The starting design is a nanobody directed at the protein component of ribonuclease P from Cytophagales. Its three CDR loops sit against target helices and an adjoining loop, while part of its framework reaches the target's N-terminal segment. All structures and binding effects described here are computed, not measured.

Target sequence: MTDRRYTLSKNERLCGKKNIQELFNEGSSFYFFPFKVYYSFNKNKTEGDHCALFTVPKRLFSKAVDRNLLKRKIKEAYRLNKPQFYNIPTSRPINIAYIYTARKMLNYSDIESSMIRCQKKLADNILNAQNDEEKN

Starting nanobody: QVQLVESGGGLVQPGRSLRLSCAASGYISRKYAMAWYRQAPGKQRELVASILNPRYIKYADSVKGRFTISRDNGKNTVYLQMNSLKPEDTAVYYCNVYFYDYWGQGTQVTVSS

Structure prediction before any mutation:
Amino acid sequence: MTDRRYTLSKNERLCGKKNIQELFNEGSSFYFFPFKVYYSFNKNKTEGDHCALFTVPKRLFSKAVDRNLLKRKIKEAYRLNKPQFYNIPTSRPINIAYIYTARKMLNYSDIESSMIRCQKKLADNILNAQNDEEKN
Amino acid sequence: QVQLVESGGGLVQPGRSLRLSCAASGYISRKYAMAWYRQAPGKQRELVASILNPRYIKYADSVKGRFTISRDNGKNTVYLQMNSLKPEDTAVYYCNVYFYDYWGQGTQVTVSS
């Protein structure tokens, strides 16, 4: 039986060219090897799932089979660890992009370790932003 | 190194209420979220509710409308008011400060006729 807390549904996938462009143009970001992470609060919804996309640049990995394998590892690491991020109280759903930046294909354990740290960093940033709003 | 101690569990009939308390041994900054988790036999630990402050609260869908989380920073305490209890709420309940890997013994809640 699959625990739905560890799945990645259609509603949890960031899609739409305009939505993705807005995230990259207006979102906040941080770097945590091997990821560049962009994120923003969804201004149009107060409820619903967080949405994520995962990118492996063609300029780093020219073969599609390598990009797809790496993307599968990244997605797996995200979905298996997402409760630590999903469990924080947020005012709105979050849009997130993970961009892989290393020139080598890391093994799964290194990808998962970095994803866990990215999710913690993201949660810290969101909680701090919400606390800063309360002060204003 | 903050220690967390859960209390208030027990055996109750369906439809009844319980109030859980979680006392922290030291100060917990307002910037950290606090949460209640539960673990039923044979299942993974799951979020019940989390709170940063009264404006930022999250509930699991299964408890929304029945459970209320609250926080008293002056007493370093987080509470879970559990109303309209159901047999599926039976679990060990744990509190946690978000991102700390400290888990106490928890408090057992059993809902049975």

Residues are numbered sequentially along each chain, not by an antibody scheme. The binder's CDR2 spans the target from Asn87 and Pro89 to Glu133 and Glu134. CDR1 rests on target Pro89 and Leu127, CDR3 lies between Gln84 and Lys120, and the framework meets Arg5, Tyr6 and Asn87. Each candidate is made from the working design, the best so far, and compared with it.

The first candidate combines N53I and Y56G in CDR2. Binder Asn53 hydrogen-bonds to target Glu134, while Tyr56 lies against target Pro89, Ser91 and Gln130 and bonds to Glu133. After these swaps, the predicted affinity is far lower. No reliable pose emerges. Losing a ring and two hydrogen bonds is a plausible cause, though the swaps cannot be judged separately.

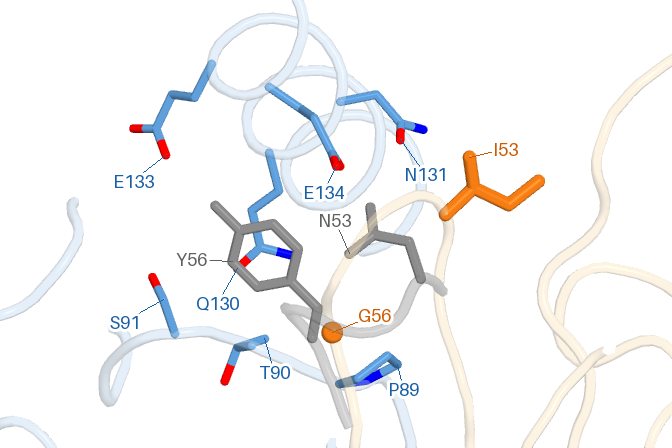
Y56G and N53I are laid onto the earlier pose near target Pro89, Glu133 and Glu134, with old side chains gray, new ones orange and target residues blue. In every panel, a dashed line is a polar contact in that particular model; the description keeps to bonds found in a majority of the models.

Next come K31H, R55E and Y56Q. Besides the Tyr56 contacts, these involve binder Lys31, which grazes target Leu127, Asn128 and Asn131, and Arg55, which grazes Glu134. The swaps are predicted to make a much looser binder. Its placement is uncertain, perhaps because the ring is gone and a new carboxylate faces an acidic patch.

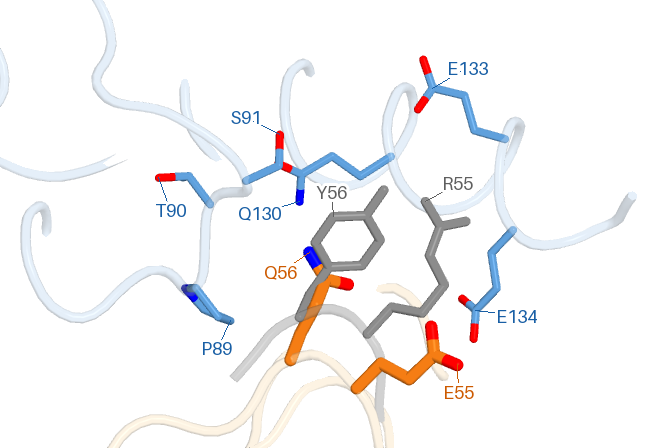
Y56Q and R55E appear with target Pro89, Gln130, Glu133 and Glu134.

S50R replaces a small CDR2 residue that hydrogen-bonds to the backbone of target Asn87. Against the working design, the computed result is far worse. The binder finds no settled position, suggesting that arginine is too bulky for a site so close to the target backbone.

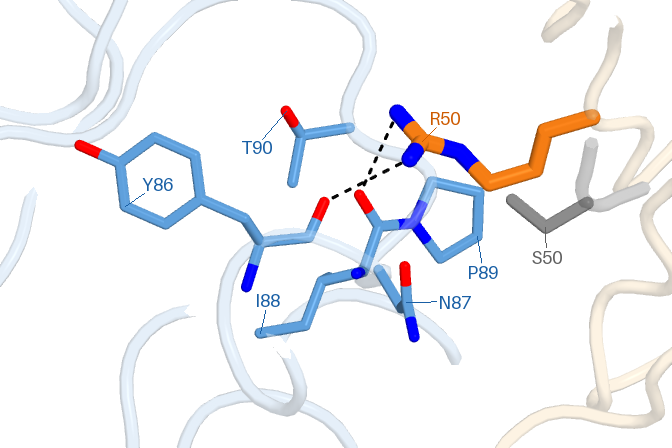
S50R is shown beside target residues Tyr86 through Thr90.

R55F and Y56E alter the light contact with target Glu134 and the ring lying on Pro89. After the pair, the modelled affinity is much lower. No dependable pose remains; a glutamate at 56 would offer less packing surface and might repel target Glu133.

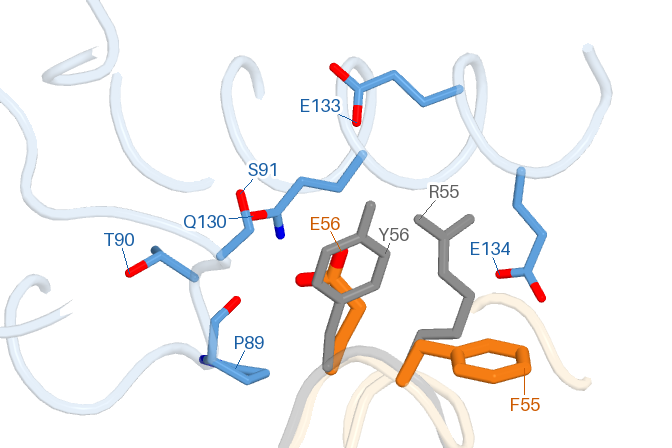
Y56E and R55F are laid onto the earlier pose near target Pro89, Glu133 and Glu134.

R30S shortens a CDR1 arginine that only brushes target Asn131. The binder is expected to be neither tighter nor looser. Serine brushes the same residue, and binder Arg55 gains a salt bridge to target Glu134 without evident benefit. The long side chain at 30 seems dispensable, but the swap is not kept.

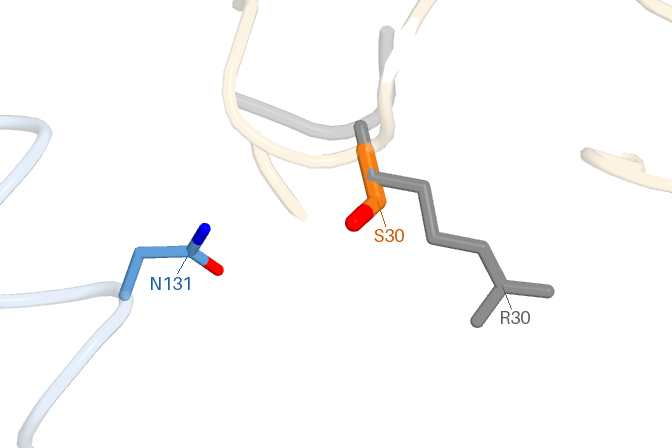
R30S is shown with target Asn131.

Another candidate joins N53W, K58N and Y98A. Binder Asn53 bonds to target Glu134, and Lys58 rests on Asn87 and Pro89. Tyr98, in CDR3, bonds to the backbone of target Gln84 and Phe85 and contacts Gln84, Asn87 and Ile88. The prediction is far worse than for the working design. No clear pose forms, probably because three contact points are disturbed together.

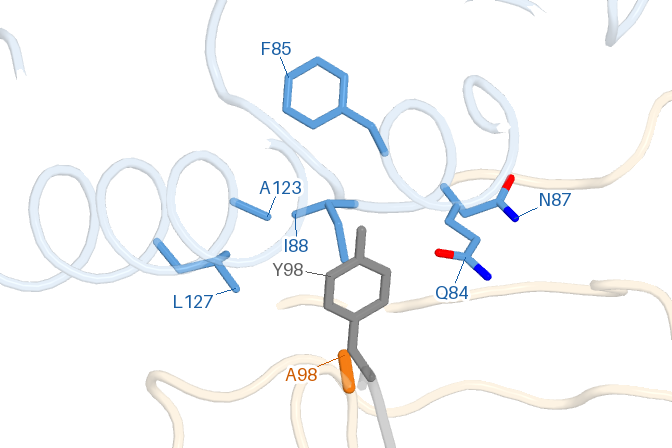
Y98A appears among target Gln84, Phe85, Asn87 and Ile88.

R30S, P54E and R55K change the periphery, where binder Arg30 and Arg55 skim target Asn131 and Glu134, respectively, and Pro54 has no steady partner. After these swaps, the predicted affinity is about the same. Ser30 still skims Asn131, while Glu54 and Lys55 make no lasting contact, which may explain the tolerance. The starting sequence remains the working design.

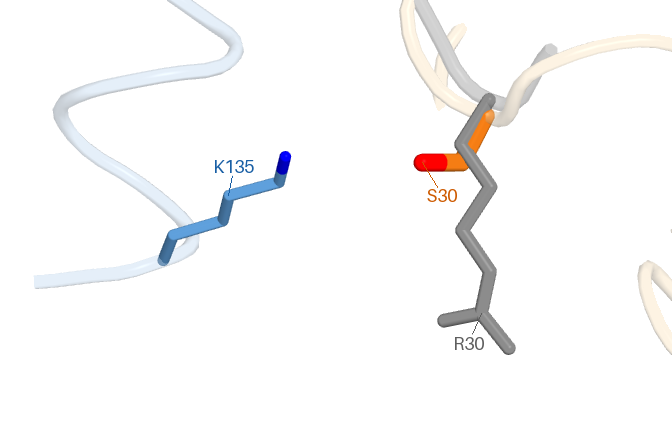
R30S is shown with target Lys135.

N53S shortens the CDR2 residue that hydrogen-bonds to target Glu134. This swap is predicted to make a tighter binder, and it is carried forward. Serine keeps the bond, and binder Tyr56 now also lies against Glu134. The smaller side chain may let the loop settle closer to the helix.

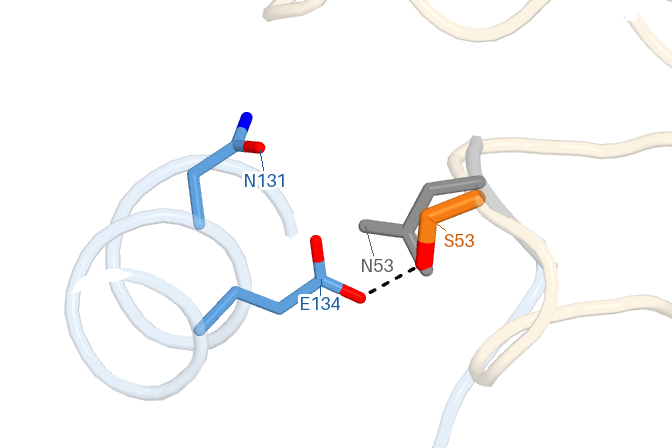
N53S appears beside target Asn131 and Glu134.

K58R exchanges a CDR2 lysine that, in the working design, lies along target Tyr86, Asn87 and Pro89. The computed comparison comes out worse. Arginine adds a hydrogen bond to the Tyr86 backbone but leaves Pro89, so the lost packing may be worth more than the new bond.

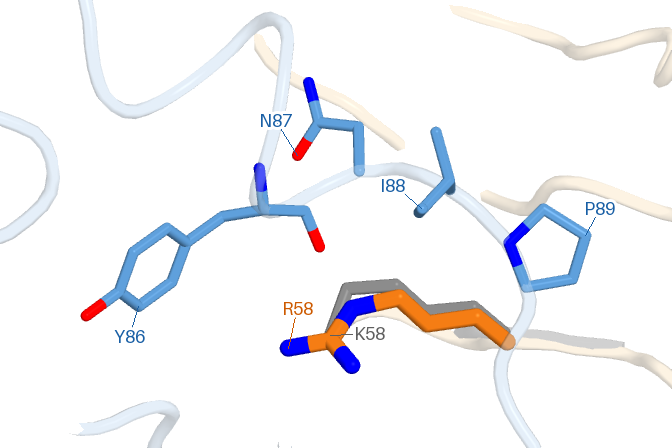
K58R is shown with target Tyr86, Asn87, Ile88 and Pro89.

I57T and Y98P come together. Binder Ile57 grazes target Pro89, while Tyr98 at this stage bonds to the Gln84 backbone and contacts Ile88, Ala123 and Leu127. After both swaps, the predicted affinity is higher, and both are kept. Thr57 and Pro98 touch the target only lightly, but binder Gln44 gains a hydrogen bond to Arg5, Leu52 meets Leu127, and Phe99 forms a backbone hydrogen bond to Gln84. The gain may come from a resettling of the interface, though neither swap is tested alone.

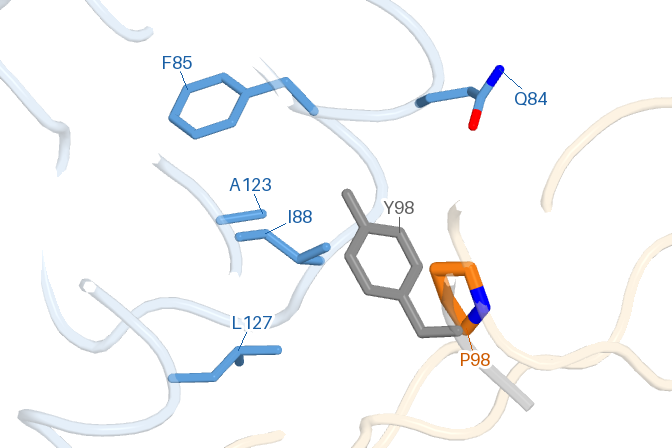
Y98P appears among target Gln84, Ile88, Ala123 and Leu127.

K31N replaces the CDR1 lysine that skims target Leu127, Asn128 and Asn131. The swap is expected to make a looser binder. Asn31 hydrogen-bonds to both target asparagines and presses against Asn128, so the contacts do not explain the loss.

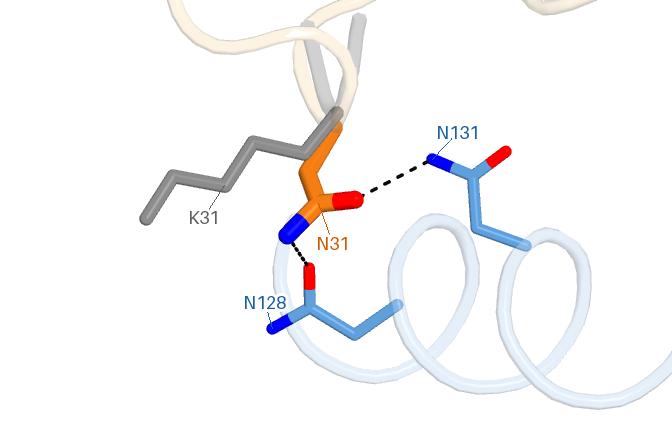
K31N is shown with target Asn128 and Asn131.

Y100L changes a CDR3 tyrosine resting on target Lys120. Relative to the working design, the modelled outcome is far worse. The binder can no longer be placed with confidence. A flat ring with a polar tip probably suits the lysine's long chain and charged end better than leucine does.

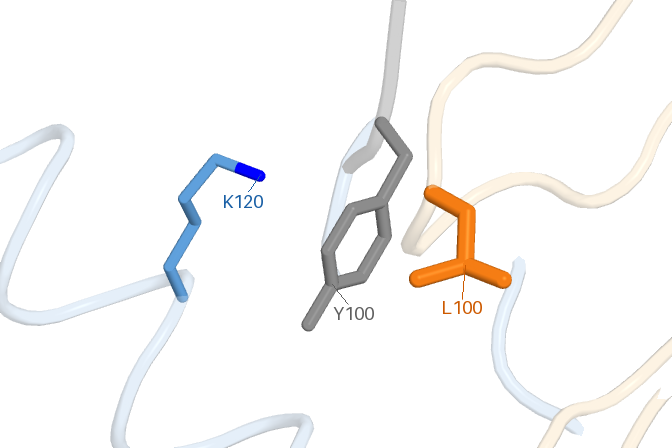
Y100L appears beside target Lys120.

R30S, K31N and Y32K rewrite a stretch of CDR1. Binder Arg30 and Lys31 make only glancing contacts around target Asn131, and Tyr32 has no steady partner. After the three swaps, the computed affinity is higher, and all enter the working design. Ser30 makes a backbone hydrogen bond to target Asn131, Asn31 bonds to Asn128 and Asn131, and Lys32 forms a salt bridge with Asp124. Since R30S alone is neutral and K31N alone unfavorable, the benefit presumably comes from Lys32 or from the combination.

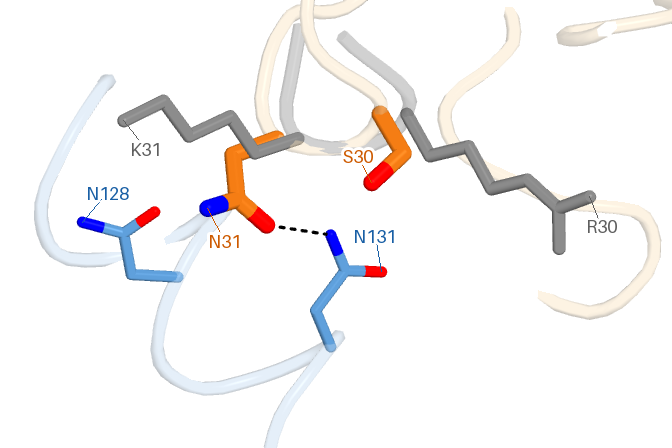
K31N and R30S are shown with target Asn128 and Asn131.

L52H, Y56R and P98L follow. Binder Leu52 contacts target Leu127 and Asn131, Tyr56 contacts Ser91 and Gln130, and Pro98 contacts Ile88. Together the swaps are predicted to loosen binding. His52 adds hydrogen bonds to target Gln130 and Asn131, Arg56 pairs with Glu133, and Leu98 reaches Asn87. Binder Ser50 and Lys58 also gain contacts, but Arg55 leaves target Glu134, and Phe99 loses its backbone bond to Gln84 and its contact with Phe85. The gains may not repay the disturbance to CDR3.

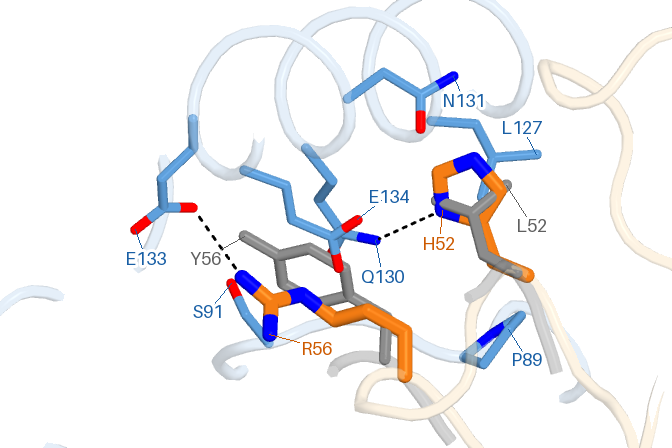
Y56R and L52H appear near target Ser91, Leu127, Gln130, Asn131 and Glu133.

S50A, Y56I and F99E involve the bond to the target Asn87 backbone, the ring on Ser91 and Gln130, and a CDR3 phenylalanine surrounded by target Gln84, Phe85, Gln119, Lys120 and Ala123. Against the working design, the prediction is far worse. No convincing pose results. Burying a charge in the phenylalanine's place is probably costly, although either other swap could contribute.

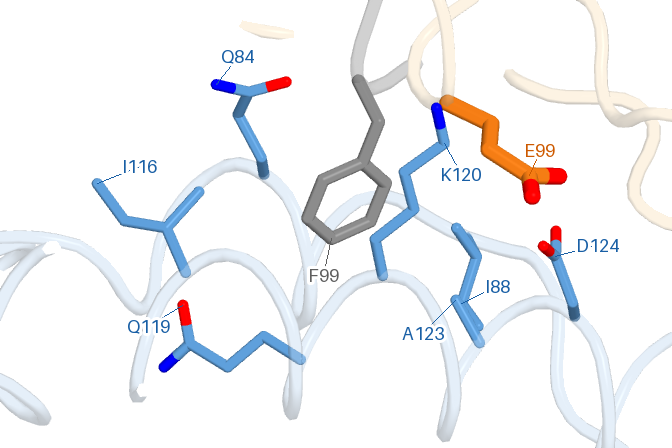
F99E is laid onto the earlier pose among target Gln84, Gln119, Lys120 and Ala123.

P98L alone replaces the proline touching target Ile88. After this swap, the predicted affinity is essentially unchanged, and proline stays. Leucine adds contact with target Asn87, and binder Leu52 reaches Gln130. Meanwhile CDR1 rearranges its bonds to target Asn131 and loses the Asp124 salt bridge, so gains and losses may cancel.

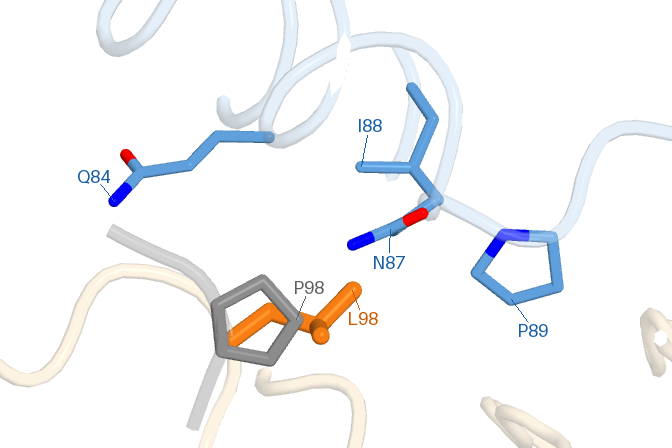
P98L is shown with target Gln84, Asn87 and Ile88.

P54S changes a CDR2 proline with no lasting target contact. The binder is modelled as neither tighter nor looser, and the swap is set aside. Serine also finds no partner, which probably explains the indifference, although CDR1 trades two hydrogen bonds to target Asn131 for packing.

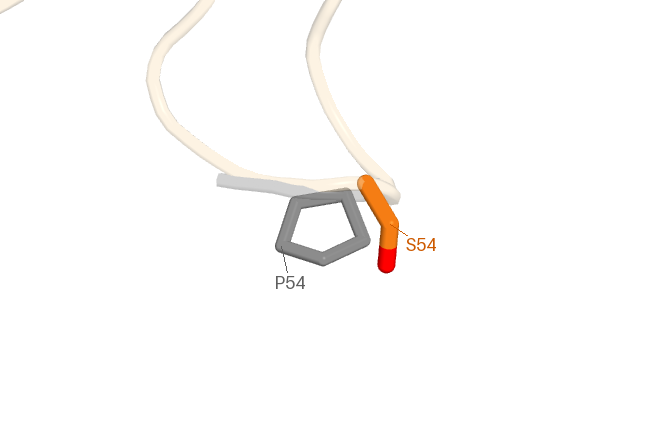
P54S is shown with no target residue close enough to draw.

P98I replaces the CDR3 proline resting on target Ile88. Compared with the working design, the computed result is better, and the swap is kept. Isoleucine contacts target Gln84, Asn87 and Ile88. Its branch close to the backbone may fill this site better than leucine, which does not pick up Gln84.

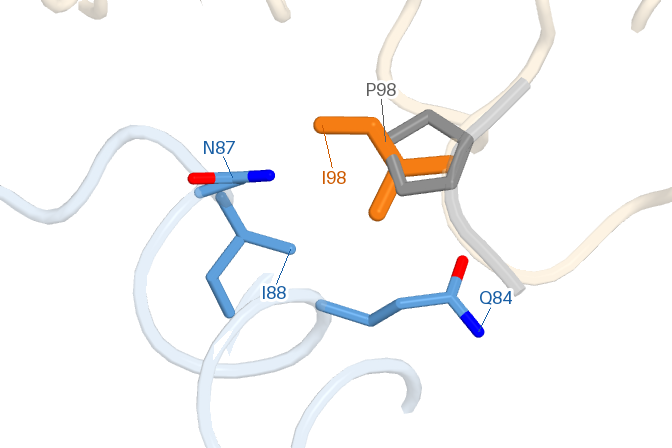
P98I appears with target Gln84, Asn87 and Ile88.

The best design overall therefore carries R30S, K31N, Y32K, N53S, I57T and Y98I. It has a confidently modelled interface and is predicted to bind far better than the start.

Final nanobody: QVQLVESGGGLVQPGRSLRLSCAASGYISSNKAMAWYRQAPGKQRELVASILSPRYTKYADSVKGRFTISRDNGKNTVYLQMNSLKPEDTAVYYCNVIFYDYWGQGTQVTVSS

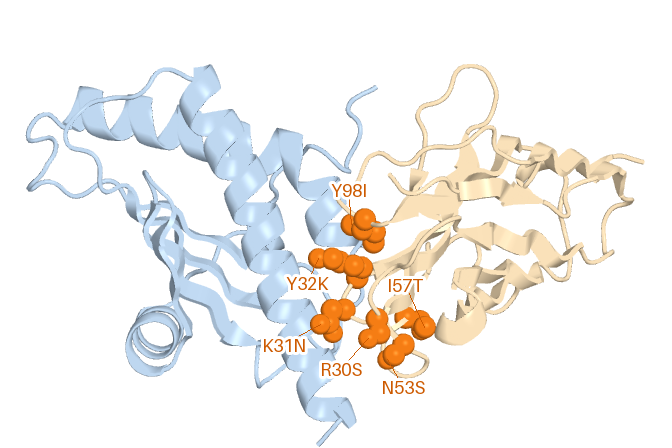
The whole final complex shows the target in pale blue, the binder in pale orange and side chains that differ from the start as orange spheres.

For this target, the predictions favor a CDR3 built for packing: isoleucine at 98 against target Gln84, Asn87 and Ile88, phenylalanine at 99 between Phe85 and Ala123, and tyrosine at 100 on Lys120. In CDR2 they favor small hydrogen-bonding serines at 50 and 53, facing target Asn87 and Glu134, and lysine at 58 along Pro89. Binder Leu52, Tyr56 and Phe99 look worth preserving, although they are only ever changed alongside other residues. Framework residues Gln44, Arg45 and Leu47 support the loops at target Arg5 and Asn87.

In CDR1, Ser30, Asn31 and Lys32 are favored as a set, with the first two bonding to the target's Asn128 and Asn131 patch. Binder Lys32 ends up near the like charge of target Lys120, so its earlier salt bridge is not a dependable anchor. Position 54 tolerates change. The predictions argue against bulk at 50, arginine at 58 and leucine at 100, and more tentatively against acidic residues at 55, 56 or 99. They also discourage adding hydrogen bonds at the expense of established packing.